The target is the bacterial putative DNA-binding protein YwzG.

Target sequence: MPDTMEINKDLVAASSTPIVLAILTEADSYGYAILLRVRELSGGRMEWTDGMLYPVLHRLERLGYVTARWESAENGRRRKYYRISAEGRAQLADEQRQWQAVNATLRGIWSSLSISIPASYAASAAPLPQGA

Starting nanobody sequence: QLQLVETGGGLVKPGGSLRLSCVVSGFPIDEFTMAWVRQAPGKELEWVSSILAAIGETYYEDSVKGRFTISTDNAKNTLYLQMSSLKPEDTAVYYCARDLGYDGGGEFEHWGQGTQVTVSS

Nothing here rests on measurement; every structure and every effect on binding is predicted.

## Mutant 1: positions 50 and 105

If the binder's Ser50 were changed to Arg and Gly105 to Asn, binding would probably be severely compromised. In the starting design, Ser50 grazes target Arg77, and Gly105 lies beside target Asn75 and Arg79. Larger side chains may crowd this region, but the mutant cannot be placed reliably on the target. The starting design remains the incumbent, the best so far.

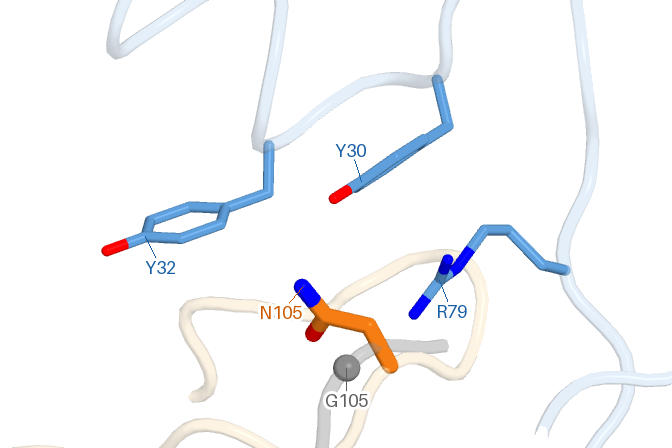
Gly105 to Asn, with the old residue in gray, the new in orange, and target Tyr30, Tyr32 and Arg79 in blue. Here and below, any dashes link polar atoms that lie close in one sampled model; the text counts only contacts that most of the models share.

## Mutant 2: positions 102, 103 and 106

The mutant combining Tyr102 to Gly, Asp103 to Glu and Gly106 to Ile, all in the binder's CDR3 loop, is predicted to bind better. Asp103 rests against target Trp70 and shares a backbone hydrogen bond with target Arg79. Glu103, one methylene longer, instead lies against the target's Tyr54, hydrogen-bonds to its His58 and Tyr82, and forms a salt bridge with its Lys80.

Gly102 gives up the tyrosine's contact with target Tyr54 but keeps the backbone hydrogen bond to target Arg77. Ile106 meets target Asn75, and binder Glu107 gains a salt bridge with target Arg79. The glutamate's reach plausibly helps, though no swap is tested alone. All three pass into the new incumbent.

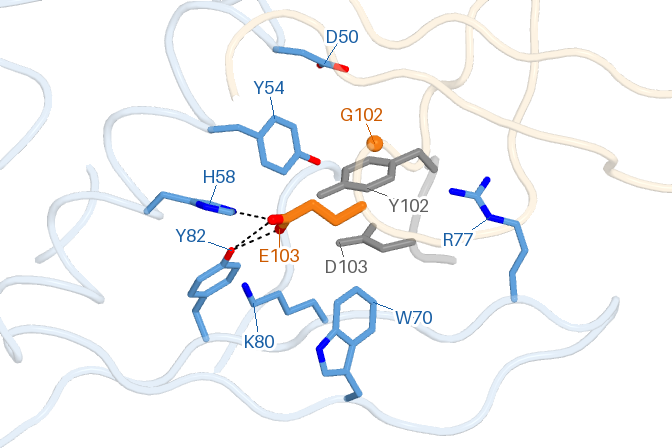
Asp103 to Glu and Tyr102 to Gly, with target residues including Tyr54, His58, Arg77, Lys80 and Tyr82.

## Mutant 3: positions 54 and 103

Predicted affinity falls steeply with Ala54 to Val and Glu103 to Asp. In CDR2, valine touches target Gly51 and Pro55 just as alanine does. Asp103 hydrogen-bonds to the target's Tyr54 and Gly31 backbone but loses its His58, Lys80 and Tyr82. The charge is unchanged, which suggests that length matters, although valine may share the blame.

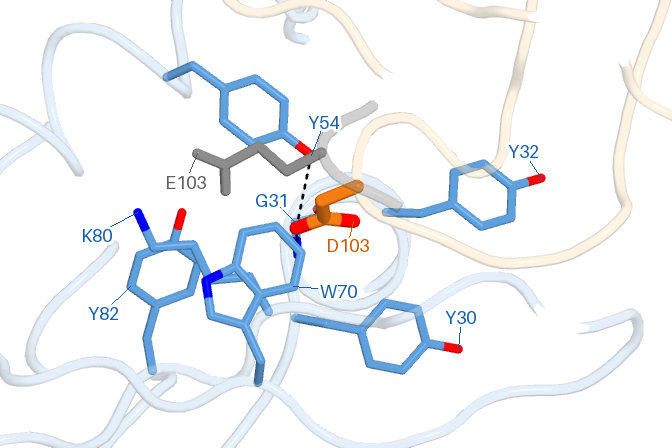
Glu103 to Asp, with target residues including Gly31, Tyr54, Lys80 and Tyr82.

## Mutant 4: positions 99, 103 and 108

Set against the incumbent, the mutant with Asp99 to Gln, Glu103 to Ser and Phe108 to Gln is far inferior in computed binding. Asp99 and Glu103 form salt bridges with target Arg77 and Lys80 respectively, while Phe108 only brushes that arginine. Neutral replacements cannot supply these charge pairs, a likely cost, though no dependable model of the complex emerges.

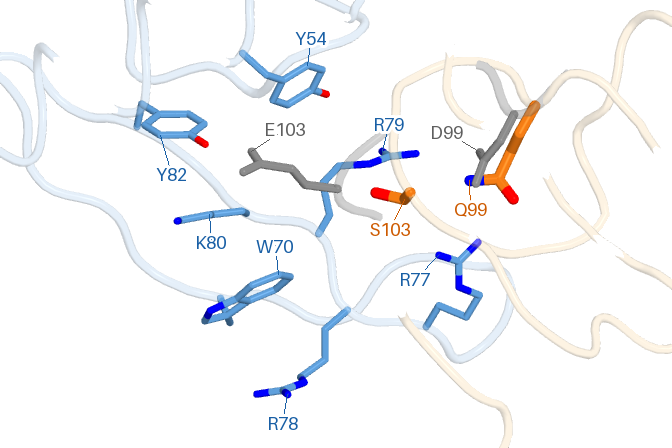
Glu103 to Ser and Asp99 to Gln, with target residues including Arg77, Lys80 and Tyr82.

## Mutant 5: positions 103 and 105

If Glu103 to Asp and Gly105 to Ala were adopted, binding would probably suffer badly. The shorter acid pairs with target Arg79 in place of the glutamate's partners. Ala105 loses the glycine's backbone hydrogen bond to target Arg77, perhaps because alanine permits fewer backbone conformations. The incumbent stands.

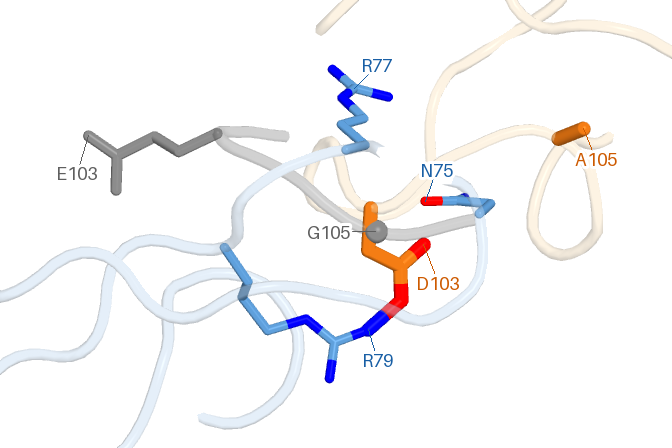
Glu103 to Asp and Gly105 to Ala, with the old binder overlaid on the new pose beside target Asn75, Arg77 and Arg79.

## Mutant 6: positions 104 and 106

The mutant with Gly104 to Trp and Ile106 to Tyr is expected to bind much worse. Gly104 skirts the target strand from Arg77 to Arg79, and Ile106 leans on target Asn75. Neither aromatic replacement finds a lasting partner. The binder shifts and its Glu103 leaves target Tyr54, suggesting that the loop cannot hold its place with this much bulk.

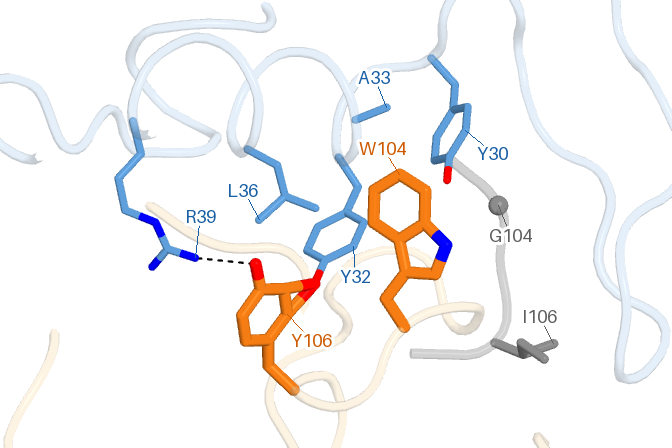
Ile106 to Tyr and Gly104 to Trp, with the old binder overlaid on the new pose and target Tyr30, Tyr32, Ala33, Leu36 and Arg39.

## Mutant 7: positions 54 and 99

With Ala54 to Tyr and Asp99 to Gln, predicted affinity drops sharply. The new ring reaches target Asp50 and Tyr54 but gives up target Pro55, and binder Leu52 and Ile55 lose their hold on target Tyr54. Gln99 forfeits the salt bridge to target Arg77. The contacts gained apparently fail to repay those lost.

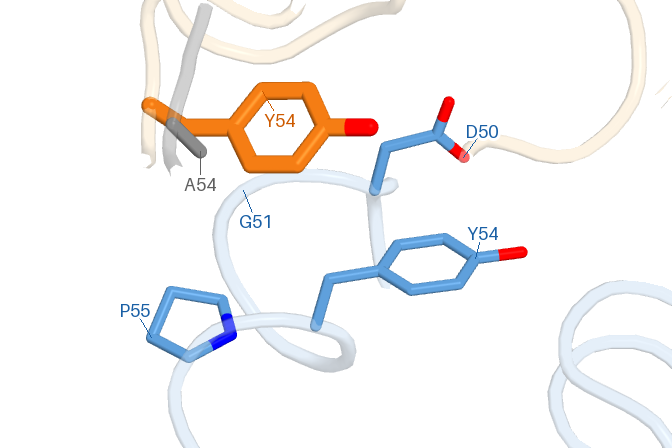
Ala54 to Tyr, with target Asp50, Gly51, Tyr54 and Pro55.

## Mutant 8: positions 55 and 106

Compared with the incumbent, the mutant carrying Ile55 to Leu and Ile106 to Met shows inferior modelled binding. Ile55 spans Tyr54, Pro55 and His58 on a target helix, whereas leucine keeps only the proline. Met106 lets go of target Asn75, and the binder shifts. Both swaps preserve hydrophobicity, so isoleucine's shape, branched close to the backbone, may be what is missed.

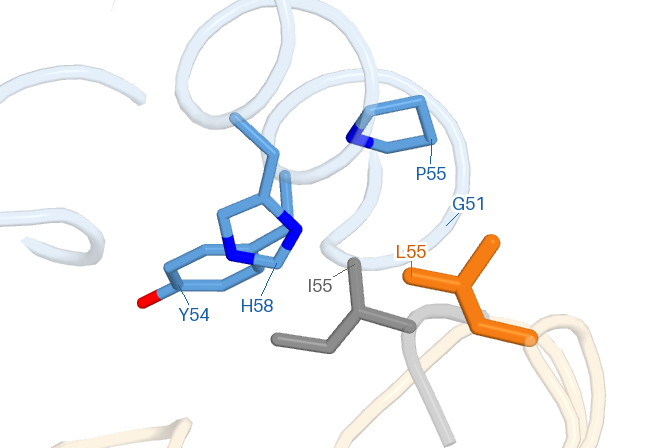
Ile55 to Leu, with target Gly51, Tyr54, Pro55 and His58.

## Mutant 9: positions 50, 52 and 100

Were the binder to take Ser50 to Asp, Leu52 to Met and Leu100 to Val, binding would probably be greatly weakened. Leu52 sits against target Tyr54 and Leu100 against target Tyr32, and differently shaped side chains may fit those rings poorly. An acid near target Arg77 might seem attractive, but it does not rescue this combination. The modelled complex is too uncertain to reveal the cause.

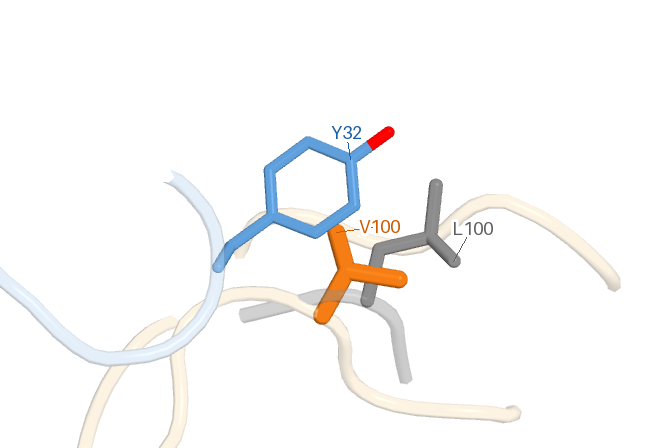
Leu100 to Val, with target Tyr32.

## Mutant 10: positions 31, 32 and 54

The mutant with Glu31 to Thr, Phe32 to Asn and Ala54 to Thr is predicted to bind far worse. In CDR1, Glu31 and Phe32 both contact target Thr49, and the Glu31 backbone hydrogen-bonds to that of target Asp50 and Gly51. Smaller residues may loosen this arrangement, while Thr54 adds bulk beside target Gly51 and Pro55. With no trustworthy structure for the mutant, both ideas remain conjecture.

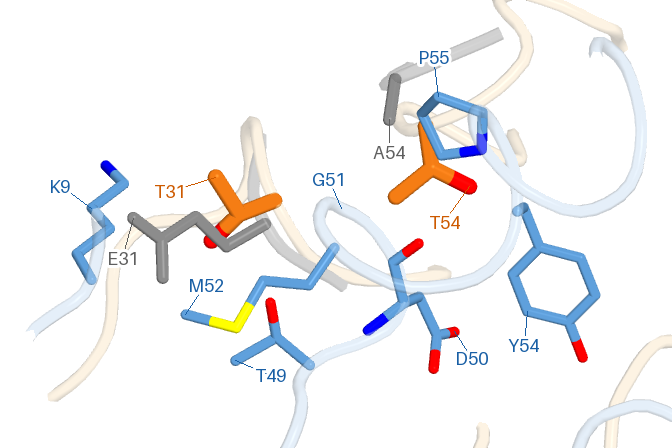
Glu31 to Thr and Ala54 to Thr, overlaid on the earlier design's pose, with target residues including Thr49, Asp50, Gly51 and Pro55.

## Mutant 11: positions 32, 103 and 104

Predicted affinity goes down markedly with Phe32 to Tyr, Glu103 to Asp and Gly104 to Glu. Binder Tyr32 preserves the contact with target Thr49. Asp103 turns to target Arg79, as in mutant 5, and Glu104 scarcely reaches that arginine. The binder moves, and its Gly105 loses the hydrogen bond to target Arg77. The CDR3 swaps seem the likelier cause.

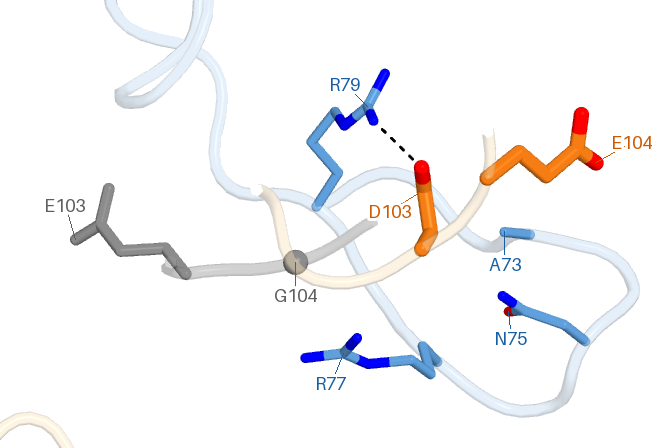
Glu103 to Asp and Gly104 to Glu, with the old binder overlaid on the new pose beside target Ala73, Asn75, Arg77 and Arg79.

## Mutant 12: positions 32 and 102

Weighed against the incumbent, the mutant with Phe32 to Tyr and Gly102 to Trp is inferior in predicted binding. Binder Tyr32 again keeps target Thr49. Trp102 makes only glancing contacts and loses the backbone hydrogen bond to target Arg77, while neighbouring Glu103 loses its bonds to target His58 and Lys80. A large ring here may keep the glutamate from settling.

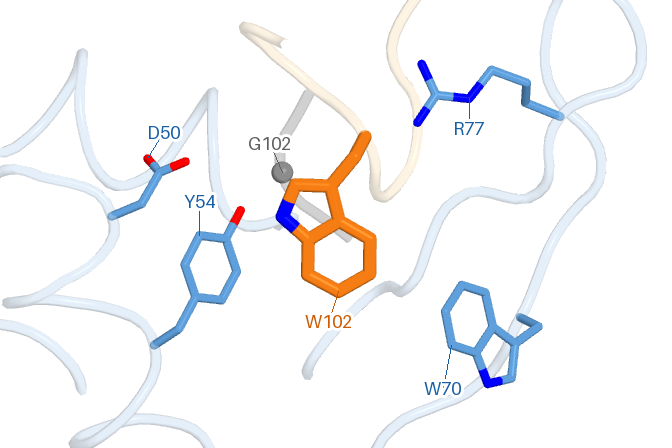
Gly102 to Trp, with target Asp50, Tyr54, Trp70 and Arg77.

## Mutant 13: positions 55, 103 and 108

If Ile55 to Leu, Glu103 to Arg and Phe108 to Met were introduced, binding would probably be heavily impaired. Arginine puts a positive charge where an acid pairs with target Lys80, so repulsion is plausible. No credible binding geometry is found, however, and the other swaps may contribute. Mutant 2 remains the incumbent.

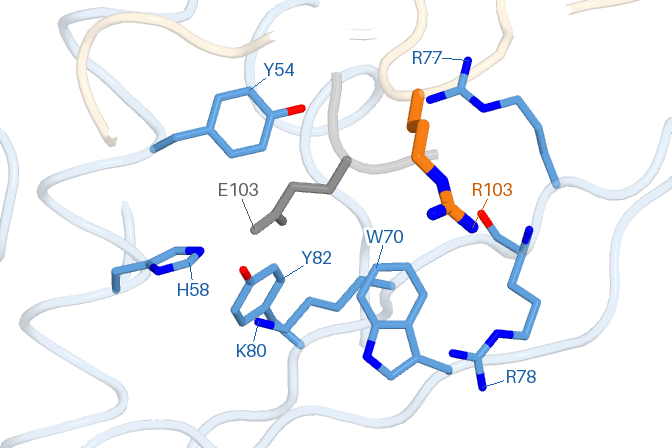
Glu103 to Arg, overlaid on the earlier design's pose, with target residues including His58, Lys80 and Tyr82.

## Mutant 14: positions 32 and 33

The mutant with Phe32 to Tyr and Thr33 to Tyr is expected to bind better. Binder Tyr32 stays on target Thr49. Tyr33 keeps the backbone hydrogen bond to target Asp50 and trades threonine's side-chain hydrogen bond for packing against target Asp50 and Tyr54. Binder Leu52 also gains target Asp50, although binder Ala54 and Ile55 lose some helix contacts. The broad ring at 33 may outweigh those losses, but its effect is not isolated. Both swaps enter the incumbent.

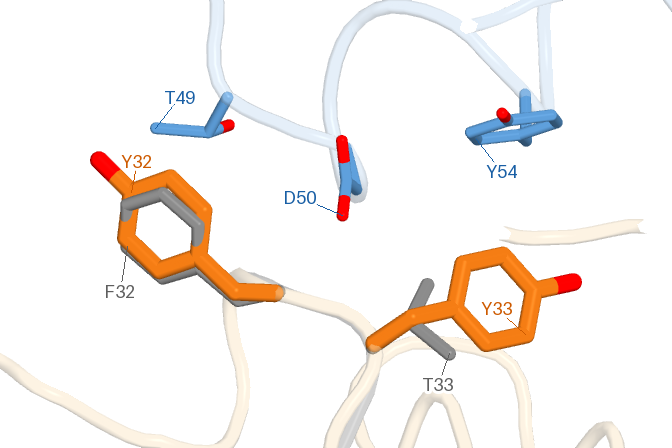
Thr33 to Tyr and Phe32 to Tyr, with target Thr49, Asp50 and Tyr54.

## Mutant 15: positions 58 and 109

With Thr58 to Ile and Glu109 to Ala, predicted affinity goes up. Neither binder position touches the target consistently, before or after. Elsewhere, binder Tyr32 gains target Asp50, while target His58 gains a hydrogen bond with binder Glu57 and packing from binder Glu103. The effect appears indirect, and the contacts do not explain how it arises. Both swaps are kept.

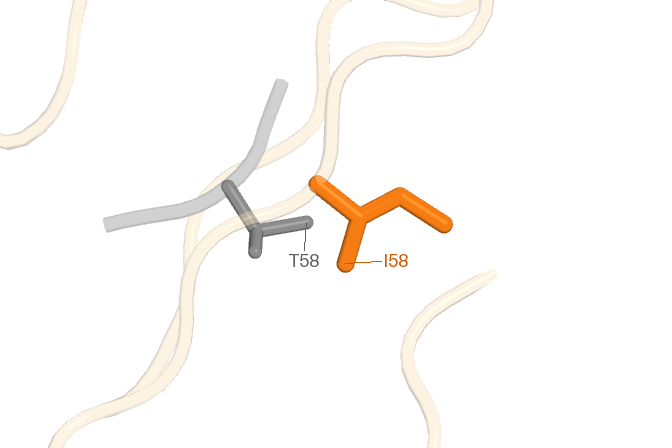
Thr58 to Ile, with no target residue near enough to draw.

## What the target favors

Mutant 15 is the best design overall and is predicted to bind far better than the start. It accumulates the swaps of mutants 2, 14 and 15.

Final sequence: QLQLVETGGGLVKPGGSLRLSCVVSGFPIDEYYMAWVRQAPGKELEWVSSILAAIGEIYYEDSVKGRFTISTDNAKNTLYLQMSSLKPEDTAVYYCARDLGGEGGIEFAHWGQGTQVTVSS

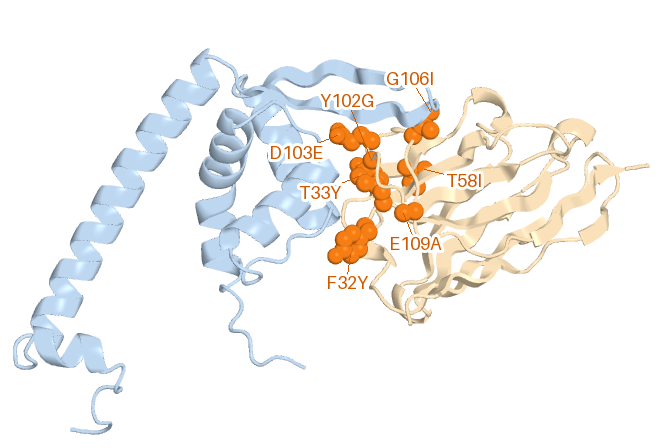
The final complex, with the target pale blue, the binder pale orange and side chains that differ from the start as orange spheres.

The predictions favor a binder that engages both the target's helical surface and its basic strand. Glutamate at binder position 103 links them, reaching target Tyr54, His58, Lys80 and Tyr82. Every mutant replacing it, even with aspartate, fares much worse, though always alongside other swaps. Nearby, Ile106 lies against target Arg78, and an acid at 107 pairs with target Arg79.

In CDR1, the favored arrangement combines the backbone hydrogen bonds of Glu31 with tyrosines at 32 and 33, covering target Thr49, Asp50 and Tyr54. Aliphatic Leu52, Ile55 and Leu100 meet target Tyr54, Pro55 and Tyr32 respectively, and Glu57 gives target His58 a polar partner.

As far as combined swaps can show, the predictions discourage enlarging the binder's Ser50, Ala54 or glycines at 102, 104 and 105, reshaping its aliphatic contacts, neutralizing Asp99, and shortening Glu103 or changing its charge.